Nanobody substitutions against an HNH endonuclease

The target is an HNH endonuclease from Phyllobacteriaceae: MPETYAPKRRDYPLSNLNDGRRLVRIQCRYCKRLHNYFPDDLIQIFGDVDVDSLAHRMKCENGKDHGTLNVEAFSPTGREAVGLRIRRLIAIKINRVPIWRE

The starting nanobody, numbered sequentially along the chain: EVQLVESGGGLVEAGGSLRLSCVASGLSLEYLSMAWFRQVPGQEREFVSHIRRGGDKTYYADSVKGRFTISRDNAKNAMYLQMNELKPDDTAVYYCAASFGYSRDYYDPSSYGFWGQGTQVTVSS

Here is the predicted structure of the unmutated complex.
């Protein structure tokens, strides 16, 4: 594809990936830590946000100073599908932080 | 590639029972929501039953509630449909379908990314 096909200006919400065959892969560029996610789980956490915005919304669990994460939508195929591990959201913990004004 | 293969279809007398199987390969079934659809020639695919990813929530079309039971066996990487009290109106090709999602629209074929080739069920009067 020519470079003009780069999706720099496309809104690509997580709901567009929820076609039943795609996942989201997120990898730290620095330490290479990688996790695969269900789009539905990410929507529960962040809402129906643009998939590329996850690079700013999430930080590497090995170190917050590792910079922007690499975010990729994909459909698992072949050998990748056989050994695939996908993170599962089991709960969301809510912390209440009061904000005051006088 | 994720592949789904149905089996267990056949000819059965009204009032009888059949058990359909759907075996998945290429990915662990635990990551998939699964469903059965059925189709009579010349008609749209009809939702039959759904079992949500995680295995604890099931849904049924009104026409099959109380007669059909969906289940899964993660050790065998298989999903099943137990069909009891079969009626001639249950005659159709039954399709296994799968999705990574657990969308509210489980009854809609467009929610599913993987499909089997179907198995024929024929119920005689």
């Amino acid at each position: 594809m020519p470079e003009t096909y780069a999706p720099k200006r496309r809104d690509y919400p997580l709901s567009n990936l929820n076609d039943g065959r795609r996942l989201v892969r997120i990898q730290c560029r620095y330490c290479k830590r990688l996790h695969n996610y269900f789009p539905d789980d990410l929507i529960q956490i962040f809402g129906d946000v643009d998939v590329d915005s996850l690079a700013h919304r999430m930080k590497c669990e090995n170190g917050k100073d590792h910079g922007t994460l690499n975010v990729e939508a994909f459909s698992p195929t072949g050998r990748e599908a056989v050994g695939l591990r996908i993170r599962r959201l089991i709960a969301i913990k809510i912390n209440r932080v009061p904000i005051w004004r006088e | 590639e994720v592949q789904l293969v149905e089996s267990g279809g056949g000819l059965v007398e009204a009032g009888g029972s059949l058990r359909l199987s759907c075996v998945a390969s290429g990915l662990s079934l635990e990551y998939l929501s699964m469903a059965w659809f059925r189709q009579v020639p010349g008609q749209e695919r009809e939702f039959v039953s759904h079992i949500r990813r995680g295995g604890d929530k099931t849904y049924y079309a009104d026409s099959v509630k109380g007669r059909f039971t969906i289940s899964r066996d993660n050790a065998k990487n298989a999903m099943y449909l137990q069909m009891n009290e079969l009626k001639p109106d249950d005659t159709a090709v039954y399709y296994c379908a799968a999705s990574f999602g657990y969308s509210r629209d489980y009854y809609d074929p467009s929610s599913y990314g993987f499909w089997g080739q179907g198995t024929q069920v024929t119920v005689s009067s």

All structures and binding changes here are computational predictions, not experimental observations.

The first trial, Tyr31Val+Arg53Leu+Phe114Val, sharply decreases predicted affinity, so the starting design remains the baseline, the best design so far. There, binder Tyr31 lies against target Phe38, Ile86 and Arg88 and hydrogen-bonds to the Ile86 backbone. Binder Arg53 forms a salt bridge with target Asp41, and Phe114 rests on target Arg21. Smaller aliphatic residues cannot supply those polar bonds, which may be why the variant has no reliable placement.

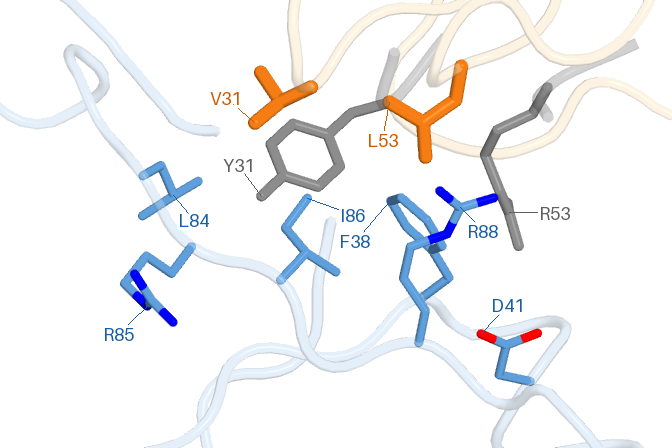
Tyr31Val+Arg53Leu near target Phe38, Asp41 and Ile86, with old side chains gray, new ones orange and target residues blue. Throughout, dashed lines are the polar contacts of just the one model drawn; some don't hold up in repeat predictions, and the text doesn't count them.

Tyr31Ile+Phe100Arg+Gly113Asp makes the modelled interaction much weaker. Besides removing Tyr31, it puts a charge where binder Phe100, in CDR3, meets target Leu23, Phe38 and Pro76. That nonpolar surface probably suits arginine poorly, though any of the substitutions could contribute.

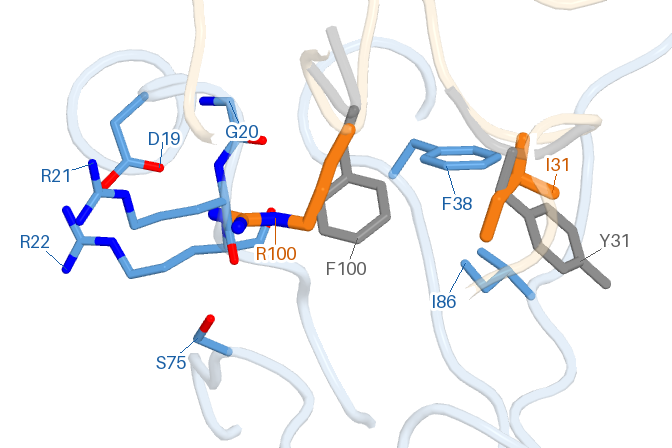
Phe100Arg+Tyr31Ile overlaid on the baseline pose, near target Arg21, Phe38 and Ile86.

With Glu30Asp+Ser99Gly+Gly101Thr, predicted affinity decreases steeply. Binder Glu30, in CDR1, pairs with target Arg88, which the shorter aspartate may struggle to reach. Ser99 and Gly101 only graze the target, but moving a glycine could reshape CDR3.

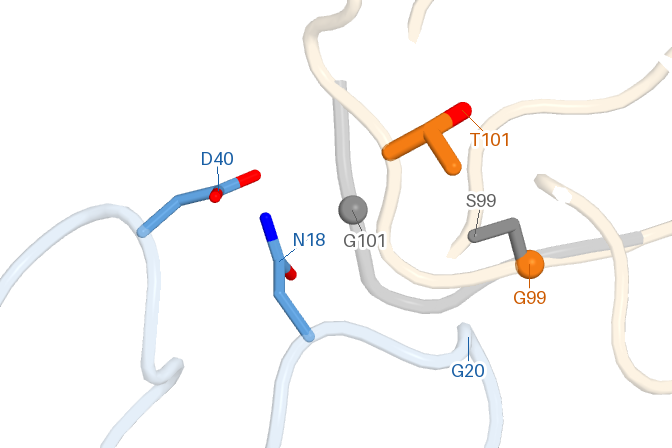
Gly101Thr+Ser99Gly overlaid on the baseline pose, near target Asn18, Gly20 and Asp40.

Leu27Trp weakens the modelled interaction. This CDR1 leucine sits against target Leu84, where an indole may be too bulky, although the variant's position is too uncertain to tell.

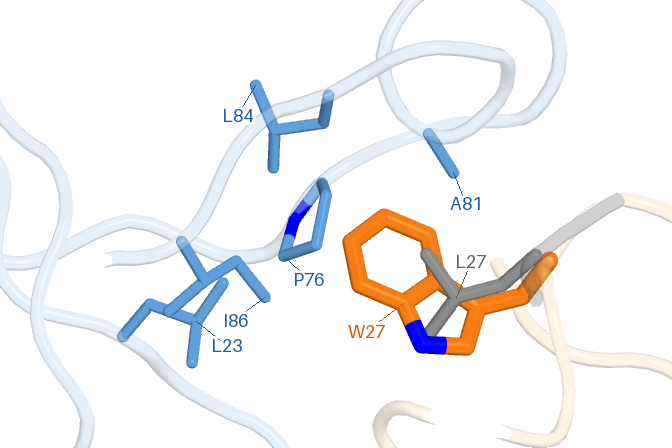
Leu27Trp near target Ala81, Leu84 and Ile86.

Gly113Ser causes a large decrease in predicted affinity. The glycine's backbone, in CDR3, hydrogen-bonds to target Arg21. Serine could in principle do the same, so the contacts do not explain the loss.

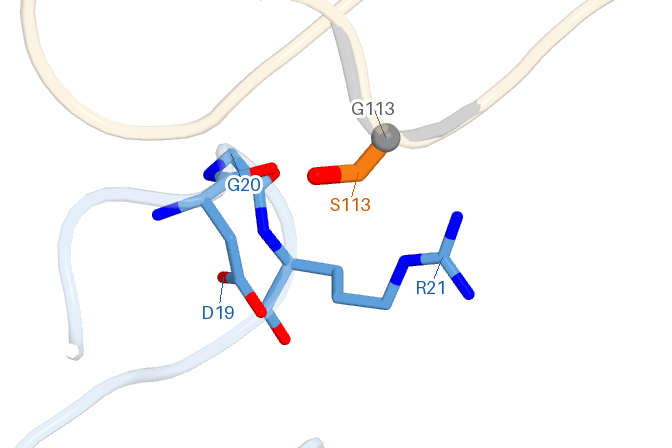
Gly113Ser overlaid on the baseline pose, near target Asp19, Gly20 and Arg21.

Phe100Arg alone leaves the modelled interaction far weaker. The variant has no dependable binding orientation, plausibly because a positive charge replaces the ring covering target Leu23, Phe38 and Pro76, right beside the target's own Arg21.

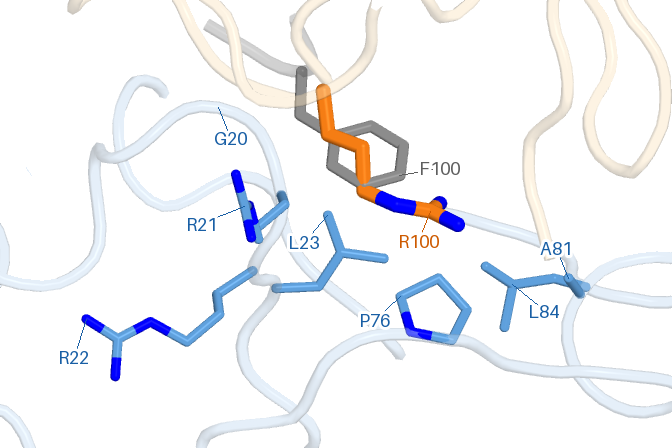
Phe100Arg overlaid on the baseline pose, near target Arg21, Leu23 and Pro76.

Ser99Gly+Phe100Trp+Gly113Leu increases predicted affinity and becomes the baseline. Trp100 keeps the backbone hydrogen bond to target Gly20, leaves Phe38, reaches Ala81, Leu84 and Ile86, and hydrogen-bonds to the Pro76 backbone. An indole offers both more surface and an NH donor that phenylalanine lacks. Leu113 trades the glycine's backbone bond for packing against target Arg21 and Thr77, while Gly99 stays peripheral.

The nanobody also shifts. Its Val2, Tyr102 and Ser103 gain contact with target Ala81, Asn18 and Asp19, respectively. Tyr102 loses hydrogen bonds to target Asp40 and Gln44, and Phe114 leaves target Arg21. The gain belongs to the three substitutions together.

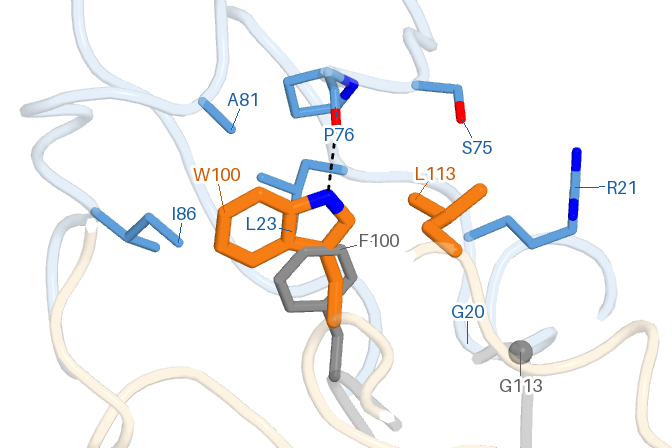
Phe100Trp+Gly113Leu near target Arg21, Leu23, Pro76 and Ile86.

Gly99Ser+Trp100Phe+Leu113Asp greatly weakens the modelled interaction. This amounts to the starting design with aspartate at 113. An acid might seem a natural partner for target Arg21, but no convincing complex emerges once the indole and leucine are gone.

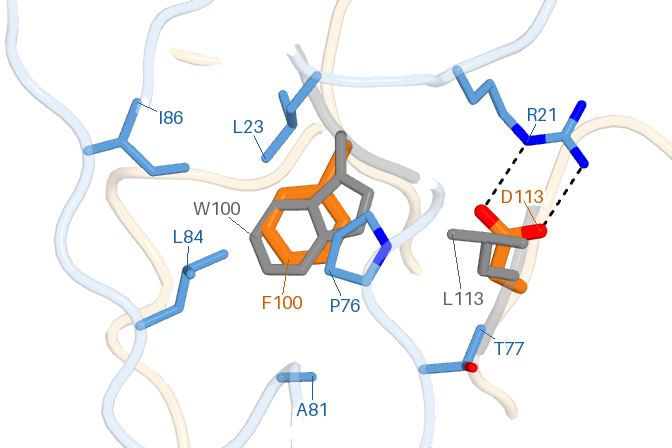
Trp100Phe+Leu113Asp near target Arg21, Pro76 and Thr77.

For Gly99Ser+Trp100Phe+Ser103Val, predicted affinity decreases sharply. Ser99 gains a hydrogen bond to the target's Gly20 backbone, but Phe100 loses the bond to target Pro76 and the contacts with Arg21 and Ala81. Val103 only brushes target Gly20, and Leu113 slips off target Thr77. The new bond apparently cannot offset these losses.

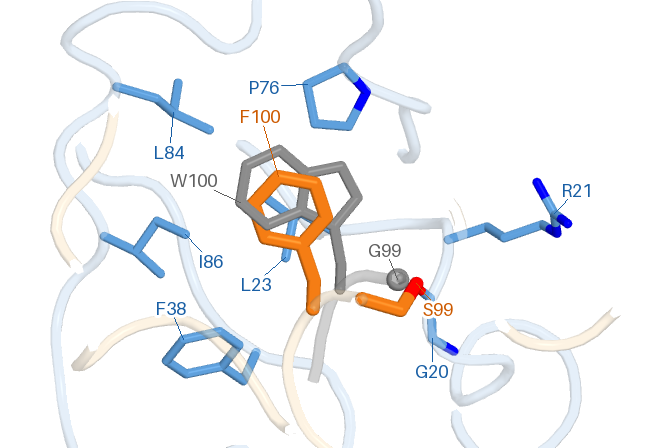
Trp100Phe+Gly99Ser near target Gly20, Leu23 and Pro76.

Gly26Ser makes the modelled interaction much weaker. This CDR1 glycine merely skims target Ala81, Val82 and Gly83, so its contacts offer little explanation.

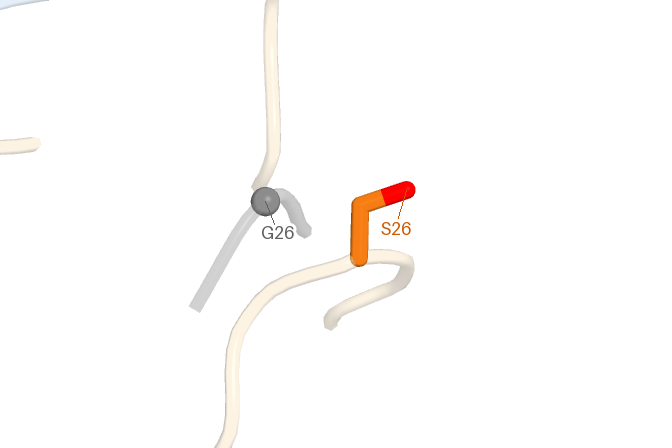
Gly26Ser, with no target residue close enough to draw.

Leu27Trp+Tyr31Lys+Ser111Tyr brings a large decrease in predicted affinity. In the baseline, Leu27 touches target Ala81, Ser111 is marginal, and Tyr31 covers target Phe38, Arg85 and Ile86. Lysine there removes a ring and adds positive charge near an arginine, one possible cause among three changes.

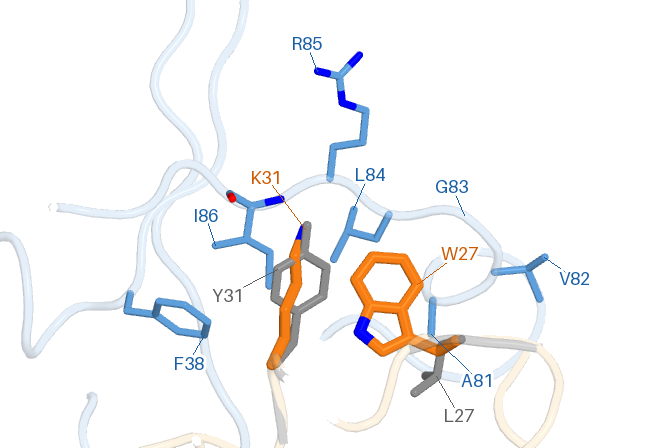
Tyr31Lys+Leu27Trp overlaid on the baseline pose, near target Phe38, Ala81 and Arg85.

With Tyr31Arg+Gly101Ser+Ser103Thr, the modelled interaction gets far weaker. Arginine seems a poor replacement for tyrosine beside target Arg85. The CDR3 substitutions also add bulk near target Phe38 and Asp19, and the effects cannot be separated.

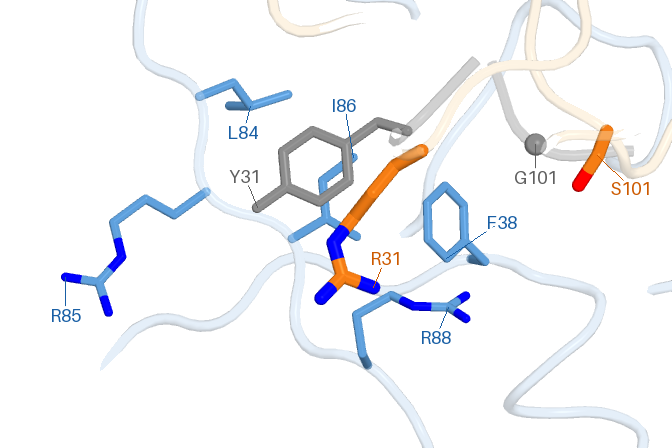
Tyr31Arg+Gly101Ser overlaid on the baseline pose, near target Phe38, Arg85 and Arg88.

Tyr31Ile+Arg53Trp+Trp100His decreases predicted affinity greatly. Replacing binder Arg53 removes a like charge near target Arg88, but any relief is probably outweighed. Isoleucine lacks the tyrosine hydroxyl, and histidine covers less nonpolar surface than tryptophan.

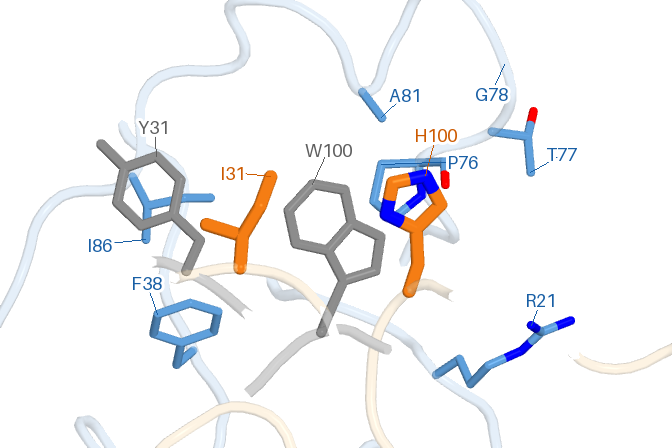
Trp100His+Tyr31Ile near target Phe38, Pro76 and Ile86.

Ser110Ile gives a much weaker modelled interaction. This CDR3 serine bonds to target Arg21 through its backbone, which isoleucine retains, so it is unclear why the variant cannot be placed reliably.

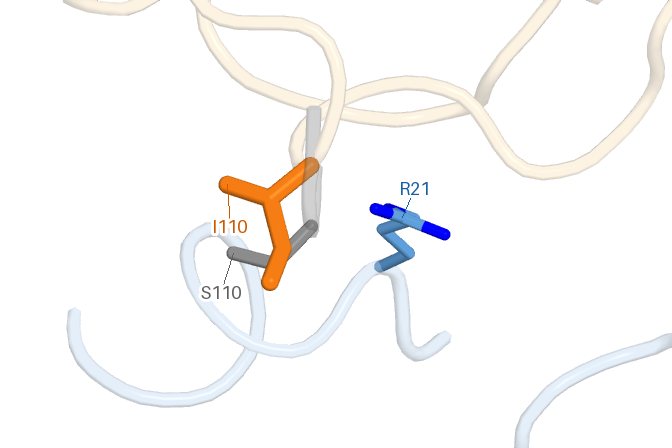
Ser110Ile beside target Arg21.

Ser103Val strengthens the modelled interaction and is carried forward. Serine lay against target Asp19, whereas valine settles on Gly20, and neighboring binder Arg104 gains contact with target Asn18. A small nonpolar branch may fit well over the exposed glycine. The earlier loss in a trial containing Ser103Val therefore seems tied to reverting positions 99 and 100.

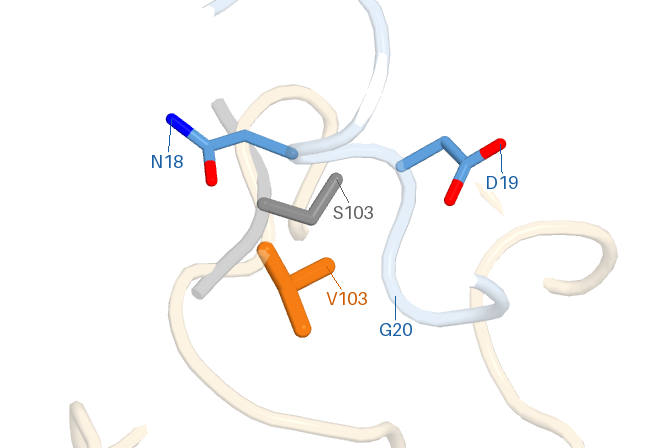
Ser103Val near target Asn18, Asp19 and Gly20.

After Tyr31Glu+Gly101Asp+Leu113Met, predicted affinity decreases steeply. Glutamate could complement target Arg85 and Arg88, but it gives up the ring against Phe38, while Asp101 may be repelled by target Asp40 and Asp41. Methionine's effect on the packing against target Arg21 and Thr77 is unresolved.

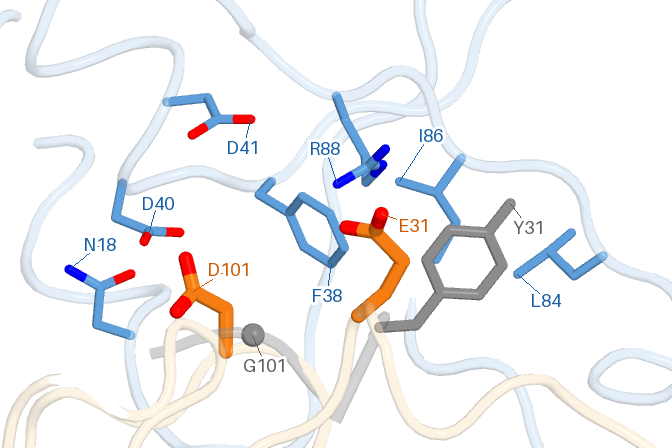
Tyr31Glu+Gly101Asp overlaid on the baseline pose, near target Phe38, Asp40 and Arg88.

Gly26Ser+Ser28Asn+Ser110Ile increases predicted affinity, and all three substitutions join the baseline. Position 26 loses a backbone hydrogen bond that glycine had by now formed with target Gly83, Asn28 makes no lasting contact, and Ile110 keeps the backbone bond to target Arg21. Binder Arg53 also loses a salt bridge to target Asp40. These contacts do not account for the gain. Gly26Ser and Ser110Ile each hurt alone on an earlier baseline, so their effects appear to depend on context.

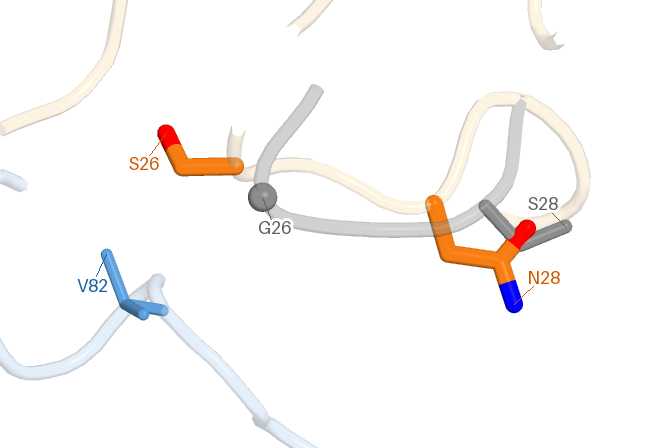
Gly26Ser+Ser28Asn near target Val82.

Arg53Ile, in CDR2, weakens the modelled interaction. Isoleucine still meets target Phe38 and adds contact with Arg88, but forfeits the salt bridge to Asp41. Binder Glu30 loses its bridge to target Arg88, and Tyr102 leaves target Asn18. Nonpolar contact seems a poor exchange for those charge pairs.

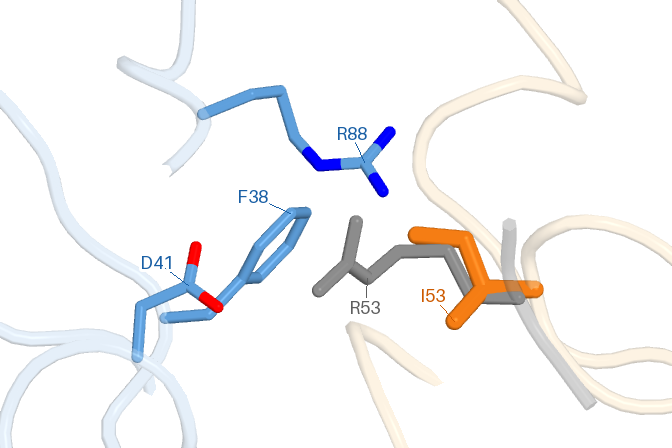
Arg53Ile near target Phe38, Asp41 and Arg88.

With Leu27Phe+Tyr102Phe+Leu113Ile, predicted affinity decreases. Phe102 preserves the contacts with target Asn18 and Asp40, but Phe27 only grazes target Ala81 and Val82, and Ile113 holds target Thr77 while losing Arg21. Side-chain shape at 27 and 113 may matter beyond hydrophobicity.

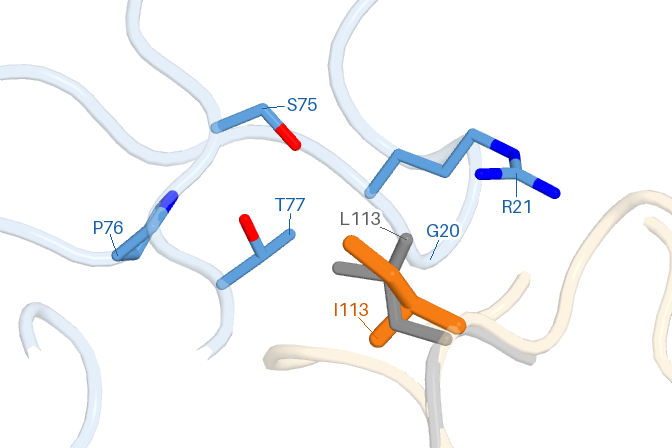
Leu113Ile near target Arg21, Pro76 and Thr77.

The best design overall carries Gly26Ser+Ser28Asn+Ser99Gly+Phe100Trp+Ser103Val+Ser110Ile+Gly113Leu, with a confidently modelled interface and much higher predicted affinity than the start: EVQLVESGGGLVEAGGSLRLSCVASSLNLEYLSMAWFRQVPGQEREFVSHIRRGGDKTYYADSVKGRFTISRDNAKNAMYLQMNELKPDDTAVYYCAAGWGYVRDYYDPISYLFWGQGTQVTVSS

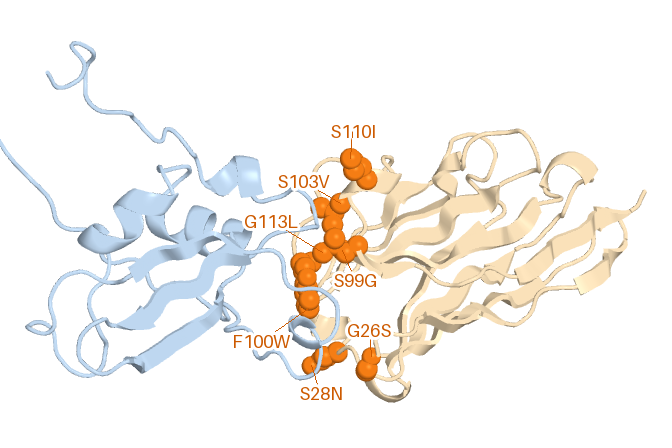
The whole complex, with the target pale blue, the binder pale orange and substituted side chains as orange spheres.

Against this target, the predictions favor two aromatic anchors. Binder Trp100 spans target Leu23, Pro76, Ala81, Leu84 and Ile86, binder Tyr31 covers target Phe38 and Ile86, and each also hydrogen-bonds to the target backbone. Tryptophan's advantage appears only alongside Gly99 and Leu113, and Tyr31 is never replaced alone. Around them, the predictions favor Glu30 and Arg53 opposite target Arg88 and Asp41, leucine at 27 against target Ala81, valine at 103 over target Gly20, and leucine at 113 against target Arg21 and Thr77. Ser26, Asn28 and Ile110 are supported only as a set. The predictions argue against arginine at 100, isoleucine at 53 and large aromatics at 27 and, on evidence from combined substitutions only, against replacing Tyr31 or Gly101 or placing aspartate at 113.